# Nanobody variants against ATP synthase subunit delta

Our target is ATP synthase subunit delta from Cyanobacteriota.

Target sequence: MTSTSQLFDPYAEALMAIAREQGLEDRFGEDAALFRSTLAASADLRHLLENPTLFSSQKKAVLNQVFGSSVHPLVLNFLNLLVDRNRIAFLDGIADRYQALLRKLRNVVRADVSSAVPLTEAQVQVITEKVKQLTGAAGVEIESQVDADLLGGVIIKVGSQVLDASLRGQLKRISISLAA

Starting nanobody, numbered sequentially like the target: QVQLVESGGGLVQAGGSLRLSCAASGLTSDIRATAWFRRAPGKEREFVAAIKKLYGITYYADSVKGRFTISRDHAKNTVSLQMNSLRPEDTAVYYCAASTNSDNRDLRNPNSYDYWGQGTRVTVSA

A model of the two together, with the target as the first chain:
Amino acid sequence: MTSTSQLFDPYAEALMAIAREQGLEDRFGEDAALFRSTLAASADLRHLLENPTLFSSQKKAVLNQVFGSSVHPLVLNFLNLLVDRNRIAFLDGIADRYQALLRKLRNVVRADVSSAVPLTEAQVQVITEKVKQLTGAAGVEIESQVDADLLGGVIIKVGSQVLDASLRGQLKRISISLAA
Amino acid sequence: QVQLVESGGGLVQAGGSLRLSCAASGLTSDIRATAWFRRAPGKEREFVAAIKKLYGITYYADSVKGRFTISRDHAKNTVSLQMNSLRPEDTAVYYCAASTNSDNRDLRNPNSYDYWGQGTRVTVSA
Repeated sequence: MTSTSQLFDPYAEALMAIAREQGLEDRFGEDAALFRSTLAASADLRHLLENPTLFSSQKKAVLNQVFGSSVHPLVLNFLNLLVDRNRIAFLDGIADRYQALLRKLRNVVRADVSSAVPLTEAQVQVITEKVKQLTGAAGVEIESQVDADLLGGVIIKVGSQVLDASLRGQLKRISISLAA
Repeated sequence: QVQLVESGGGLVQAGGSLRLSCAASGLTSDIRATAWFRRAPGKEREFVAAIKKLYGITYYADSVKGRFTISRDHAKNTVSLQMNSLRPEDTAVYYCAASTNSDNRDLRNPNSYDYWGQGTRVTVSA
């Protein structure tokens, strides 16, 4: 059985190869982010693209209507290729893999941040600078989510490293220390 | 379509610090990169630092690396340049520039930028 990463990687690598040949790596990265945000915002679009009974021409028409004026023409051609290869349902996964390739190319790290309440812009800036300092990265992609169980503060995950600056984590560490 | 206004320039002694700000207005959502350039008396305009919208990637001239920090505040549509350990050779008019093009342009090249501010003067005394 083929894992989903085996299905995504060849297409993401092909997209990156086209981007590198044309010097459009960052533009394709912006377009990939647009796919992901658009798919996240529209269950109807996701279901339409995942529907195996729709004709390729119908799927291509929708993709052109949604993305045709906003993405690079080569990216639109790539979407049409995915439709022809019956891989358009994997668009979110392929876009995620492209973004991972781009982060590696640009010395960018991904930081997964959990916080008790939504992060402010000031907090995002502080976290970004701290992650750059710790990792030596040129840039940081923050993925944030809210977890009220933290009580306060943040948890930052970068690769295998975890910095737990939450109130929950601080109280737990104080509790362990006192029990010793 | 985009207006840029620099602030924060002034006179400072060597070893001191200044923070420059570049406030953007107009179609600011179209900005893909913002940079600082400077022109010293009798010299050509030179690249100082840039920051891209995508991932906040930063670029620095070798002469300022480790001393200057460029940062962006999306909520305020401002880009700042923190200048530490200033030297007399940092004396220049500092210009903010913005690009609305997302191609892999050479961000060190002033021709990559569509919009320019009027500049703010920085003087570093010995």

Every structure and outcome here reflects how a computer model sees the interface, and none is a laboratory measurement.

## The CDR2 loop and its neighbors

We begin in the binder's CDR2 loop with glycine in place of Tyr55, and computed binding goes down sharply. The tyrosine lies against the target's Leu102, Arg103, Val108 and Glu141, all of which offer nonpolar carbon, even the charged ones. With glycine, the model finds no reliable placement for the binder, plausibly because that packing is lost and the loop loosens.

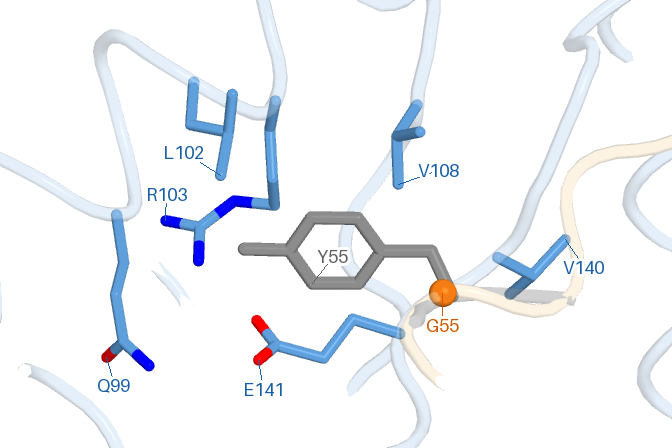
Glycine in place of Tyr55, overlaid on the earlier pose near target Leu102, Arg103, Val108 and Glu141, with the old side chain gray, the new residue orange and the target blue. Each close-up shows one of several predicted models, with close polar atoms joined by dashes; the description keeps to bonds found in a majority of the models.

Next door, asparagine in place of Leu54 makes a poorer predicted binder than the start. The leucine rests against target Asp26, whereas this mutant has no trustworthy pose. The two side chains are similar in size, so the position seems to prefer a nonpolar one.

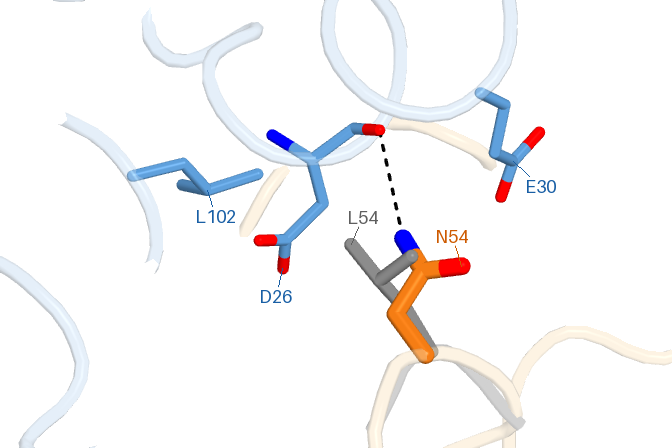
Asparagine in place of Leu54, with target Asp26, Glu30 and Leu102.

Now take isoleucine in place of Tyr55, aspartate in place of Gly56 and, in CDR3, lysine in place of Ser102. Predicted affinity is far lower, and the binder's placement becomes uncertain. Originally, Gly56 grazes target Lys132 and Ala138, and Ser102 leans on target Arg27. Lysine might repel that arginine, but we cannot separate this from the two CDR2 changes.

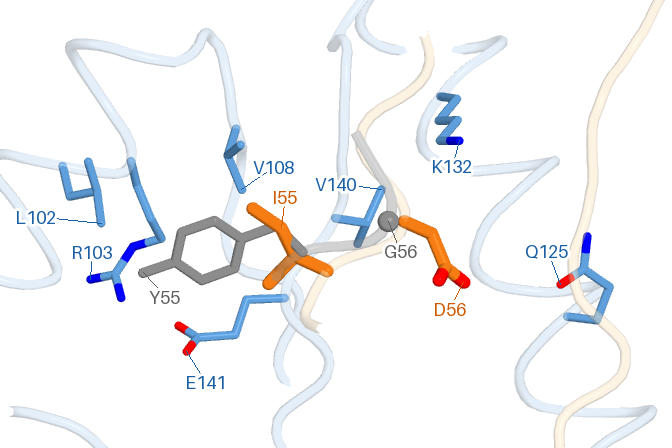
Isoleucine in place of Tyr55 and aspartate in place of Gly56, overlaid on the earlier pose near target Val108, Lys132 and Glu141.

Asparagine in place of Tyr55 underperforms badly in silico. No convincing complex emerges, and a small polar amide is probably a poor replacement for a ring lying on target Leu102 and Val108.

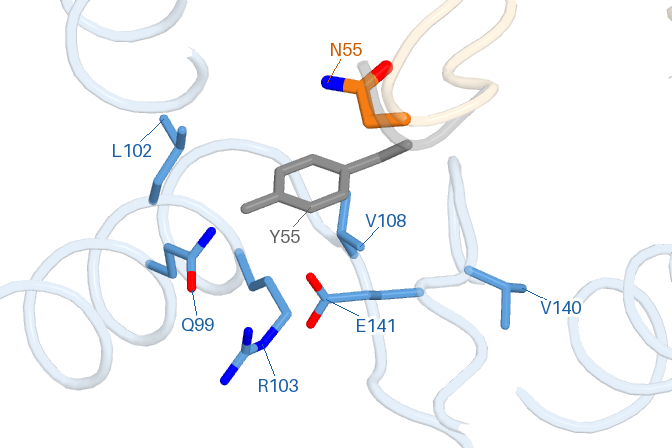
Asparagine in place of Tyr55, overlaid on the earlier pose beside target Leu102, Arg103, Val108 and Glu141.

The next mutant has glycine in place of Leu54, isoleucine in place of Tyr55 and glutamate in place of Asp103, and is computed to be strongly unfavorable. It changes two CDR2 packing residues along with a CDR3 aspartate that only brushes target Gly23 and Leu24. Lost packing is a reasonable guess, though there is no dependable structure to check.

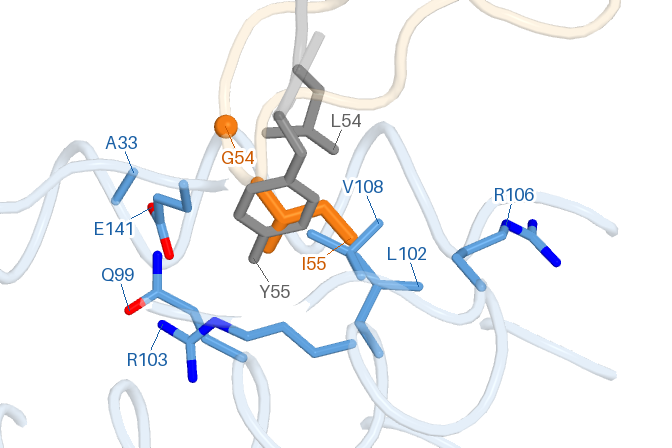
Glycine in place of Leu54 and isoleucine in place of Tyr55, with target Ala33, Leu102, Val108 and Glu141.

Still working from the start, we combine tryptophan in place of Tyr55, leucine in place of Ile57 and isoleucine in place of Asn104. Computed binding goes up. Trp55 keeps the tyrosine's partners, reaches target Gln99 and hydrogen-bonds to target Glu141. Leu57 retains contact with target Arg106 and Val108 and adds Ala138.

In CDR3, Ile104 gives up the asparagine's hydrogen bonds to target Gly23 and Glu25 and finds no lasting partner. Its neighbors engage instead: Ser102 meets target Asp26 and hydrogen-bonds to Glu30, while Asp103 settles against target Gly23. We cannot credit any single substitution, and all three carry forward as the best design so far.

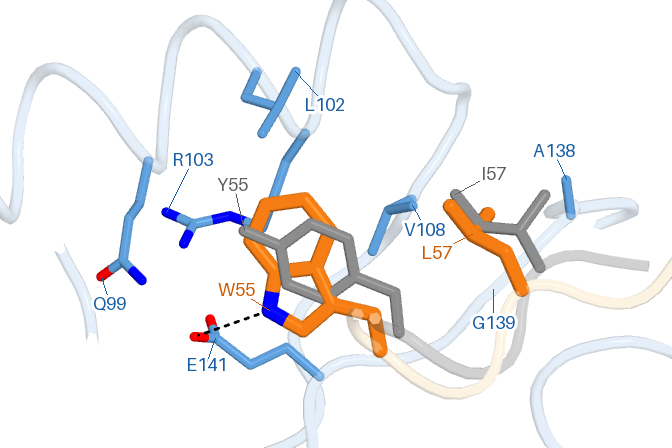
Tryptophan in place of Tyr55 and leucine in place of Ile57, with target Gln99, Val108, Ala138 and Glu141.

## The target helix around Asp26 and Glu30

On this background, valine in place of Gly56, phenylalanine in place of Leu57 and asparagine in place of Asp103 give a much poorer predicted binder, with no settled pose. Both CDR2 substitutions add bulk, where Gly56 skims target Lys132 and Leu57 already fits against the target. Meanwhile, Asp103 in the best design so far hydrogen-bonds to the backbone of target Glu25, Asp26 and Arg27. Crowding, disruption of those bonds, or both could be responsible.

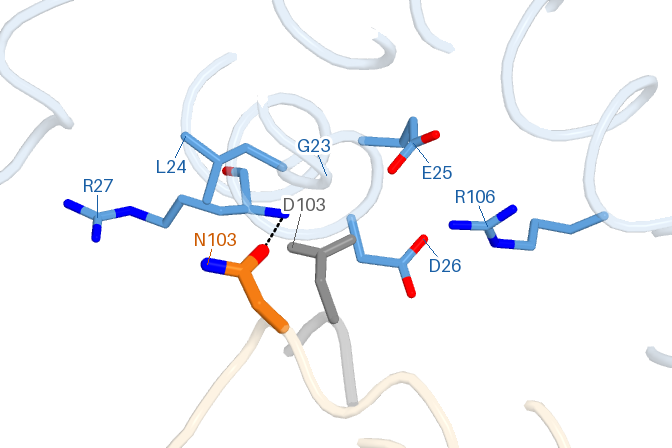
Asparagine in place of Asp103, with target Gly23 through Arg27 and Arg106.

Over in CDR1, tyrosine in place of Arg32 sends computed binding far down. The arginine forms a salt bridge with target Glu30, which a neutral ring cannot reproduce. The model no longer places the binder with confidence, suggesting that this charge pair is an anchor.

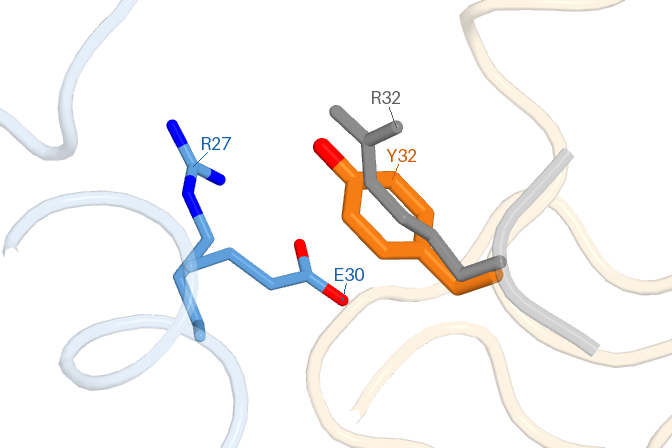
Tyrosine in place of Arg32, overlaid on the earlier pose near target Arg27 and Glu30.

With phenylalanine in place of Asp103, predicted affinity is much lower. The ring touches target Leu24, Arg27 and His72, but cannot make the aspartate's hydrogen bonds. The binder shifts, bringing its Tyr59 to target Asp26 and its His74 to target Glu121, while Ser102 leaves Asp26. The new contacts apparently fail to make up for the lost hold on the backbone.

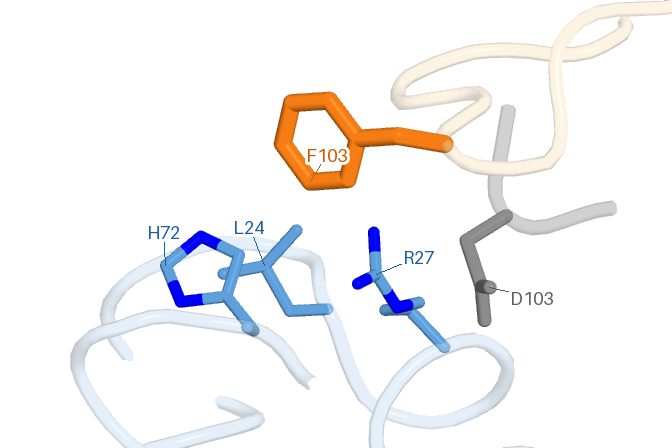
Phenylalanine in place of Asp103 near target Leu24, Arg27 and His72, with the earlier binder overlaid on the new pose.

Arginine in place of Lys52, in CDR2, underperforms in silico. The lysine forms a salt bridge with target Asp26; arginine still touches that residue but pairs with Glu30 instead. The pose moves, adding hydrogen bonds from binder Thr58 and Tyr59 and a salt bridge between Asp103 and target Arg27, but Ser102 loses target Asp26 and Glu30. Side-chain length and shape seem to matter here, even with the charge preserved.

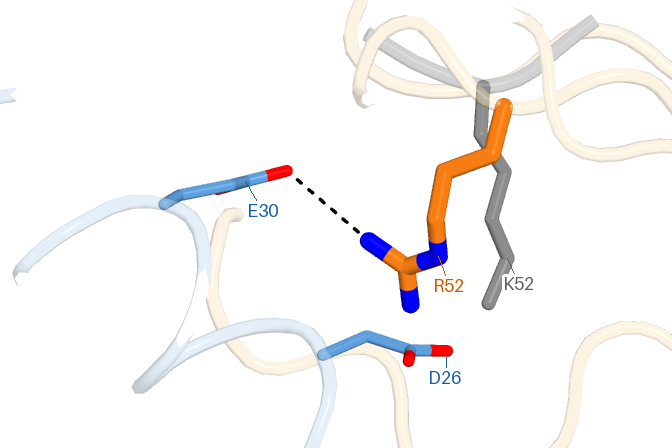
Arginine in place of Lys52, with target Asp26 and Glu30.

Tyrosine in place of Asp103 is computed to be highly unfavorable. There is no credible pose, and the bulky ring presumably cannot nestle against the target backbone as a compact carboxylate does.

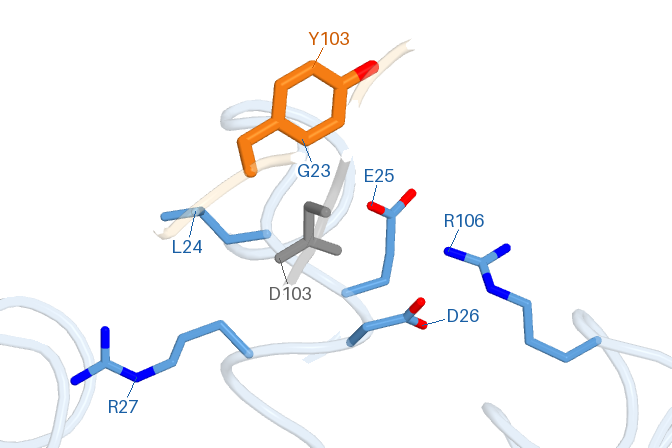
Tyrosine in place of Asp103, overlaid on the earlier pose along target Gly23 through Arg27.

Asparagine in place of Asp103, this time alone, lowers predicted affinity. It contacts target Leu24 and hydrogen-bonds to Arg27, but the backbone bonds disappear, as do Ser102's contacts with target Asp26 and Glu30. Why would an acid suit a spot beside the target's acidic Glu25 and Asp26? They lie near the start of a helix, where exposed backbone NH groups often welcome a negative charge, and that may outweigh the repulsion.

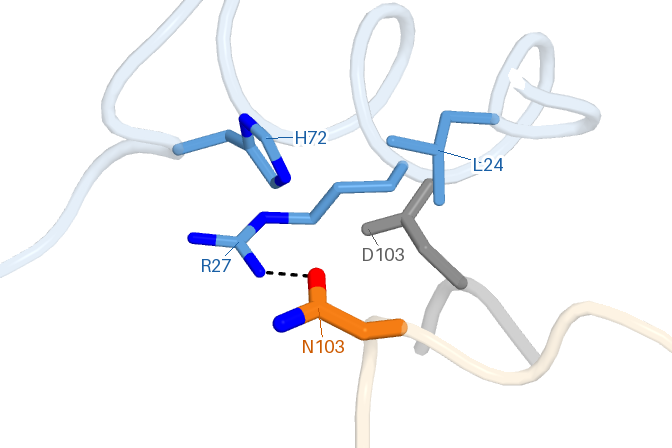
Asparagine in place of Asp103 near target Leu24, Arg27 and His72, with the earlier binder overlaid on the new pose.

Glutamate in place of Asp103 makes a far poorer predicted binder. It trades the backbone bonds for a salt bridge with target Arg27, the pose shifts, and Ser102 again loses target Asp26 and Glu30. Charge alone is evidently insufficient: one extra methylene probably carries the carboxylate out of position.

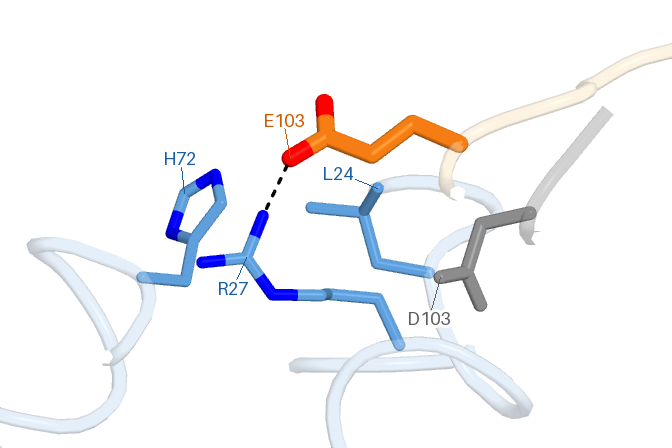
Glutamate in place of Asp103 beside target Leu24, Arg27 and His72, with the earlier binder overlaid on the new pose.

## CDR2 and CDR3 across the interface

Tyrosine in place of Trp55 outperforms the best design so far in silico, and we keep it. The contact with target Gln99 and the hydrogen bond to Glu141 go, the other packing remains, and binder Arg32 now also presses against target Glu30. These contacts do not clearly explain the gain. The result does suggest that the earlier triple mutant benefits from Leu57, Ile104 or both.

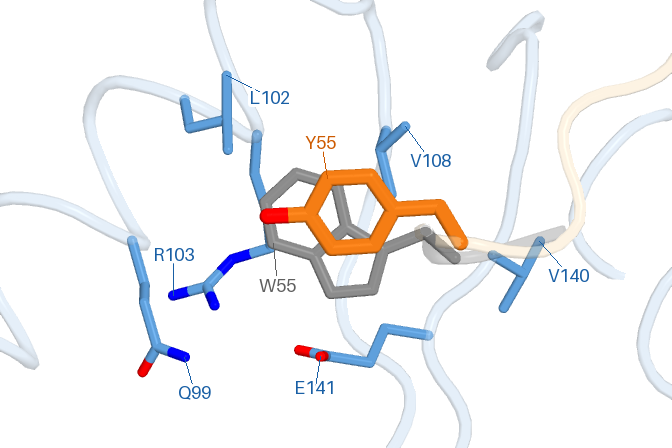
Tyrosine in place of Trp55, with target Gln99, Leu102, Arg103, Val108 and Glu141.

With Tyr55 restored, we revisit tyrosine in place of Asp103, and computed binding falls steeply. Again the model cannot settle on a complex, consistent with the aspartate's bonds to the target backbone mattering in both backgrounds.

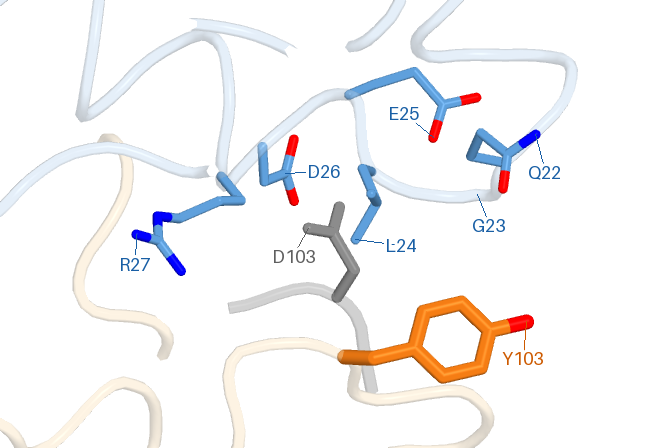
Tyrosine in place of Asp103, overlaid on the earlier pose along target Gln22 through Arg27.

Next come aspartate in place of Lys52, lysine in place of Tyr55 and aspartate in place of Ser102. Predicted affinity is far lower, and no reliable pose remains. Acids now occupy two positions that faced target Asp26, and a flexible charged chain replaces the ring near target Arg103. Repulsion is plausible at each, though their shares are unknown.

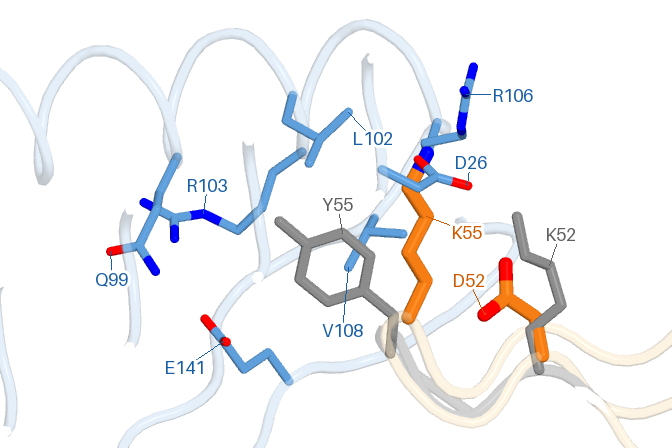
Aspartate in place of Lys52 and lysine in place of Tyr55, overlaid on the earlier pose near target Asp26, Arg103 and Glu141.

Aspartate in place of Leu54 underperforms severely in silico, leaving the binder's position unresolved. It puts a negative charge where leucine touches target Asp26. That likely repulsion would explain why it fares worse than neutral asparagine at this position.

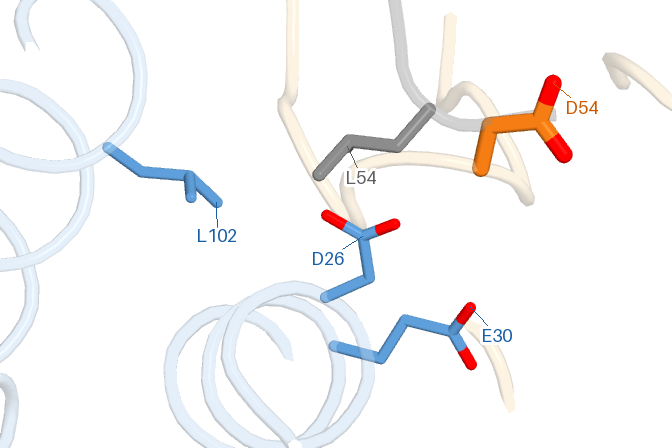
Aspartate in place of Leu54, with target Asp26, Glu30 and Leu102.

Proline in place of Tyr55 gives a better predicted binder and is kept. Of the tyrosine's target partners, only Glu141 remains, and the pose shifts. Framework Arg19 gains a salt bridge with target Glu121, while binder Asp73 is no longer close to that like charge. Arg32 comes against target Arg27, despite their shared positive charge, and Leu57 leaves target Ala138. Proline may stiffen CDR2 in a shape that suits this new seating, which neither glycine nor asparagine would enforce.

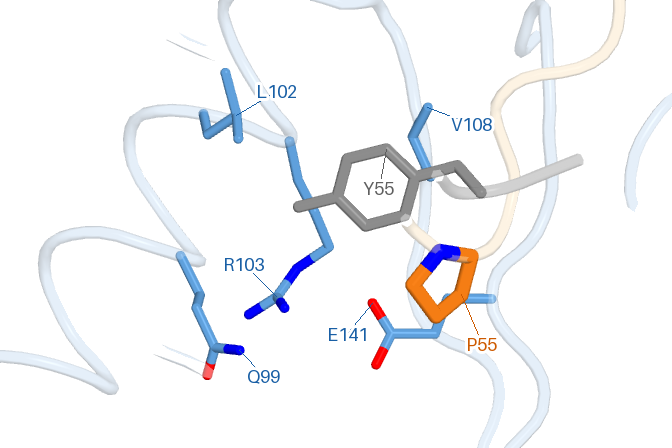
Proline in place of Tyr55, with target Leu102, Arg103, Val108 and Glu141.

## The whole interface

This proline mutant is our best design overall, with far higher predicted affinity than the start and a confidently modelled interface. It carries three substitutions: Pro55, Leu57 and Ile104.

Final sequence: QVQLVESGGGLVQAGGSLRLSCAASGLTSDIRATAWFRRAPGKEREFVAAIKKLPGLTYYADSVKGRFTISRDHAKNTVSLQMNSLRPEDTAVYYCAASTNSDIRDLRNPNSYDYWGQGTRVTVSA

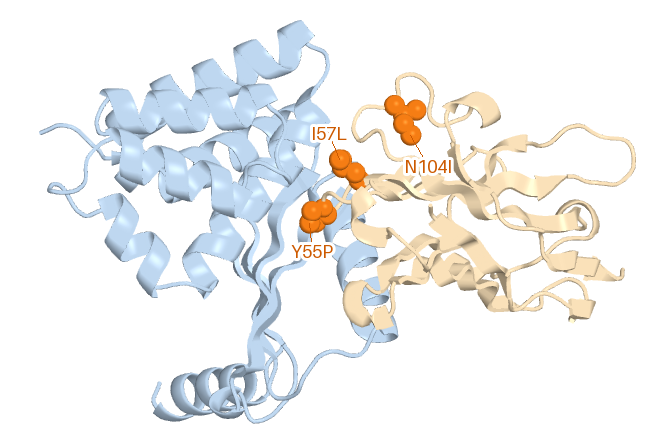
The final complex, with the target pale blue, the binder pale orange and the side chains that differ from the start as orange spheres.

So what does this target want? Along its helix from Leu24 to Glu30, the predictions favor precisely placed polar groups: binder Arg32 paired with Glu30, Lys52 paired with Asp26, Ser102 touching both, and a short aspartate at binder position 103 holding the backbone.

In CDR2, they favor nonpolar Leu54 against target Asp26, Gly29 and Glu30. At position 55, proline ranks above tyrosine and tyrosine above tryptophan, so loop shape may count for more than contact area. Leu57, against target Arg106, and Ile104 belong to the favored design, though their separate contributions are unknown. The framework extends the interface, with Arg19 and Ser71 meeting target Glu121 and Thr69 meeting target Gln125.

The predictions argue against small polar or acidic residues at binder position 54, glycine or asparagine at 55, tyrosine at 32, and aromatic rings at 103. Even conservative substitutions, such as arginine at 52 or asparagine or glutamate at 103, lower computed binding, so a new contact has to be weighed against the ones it displaces.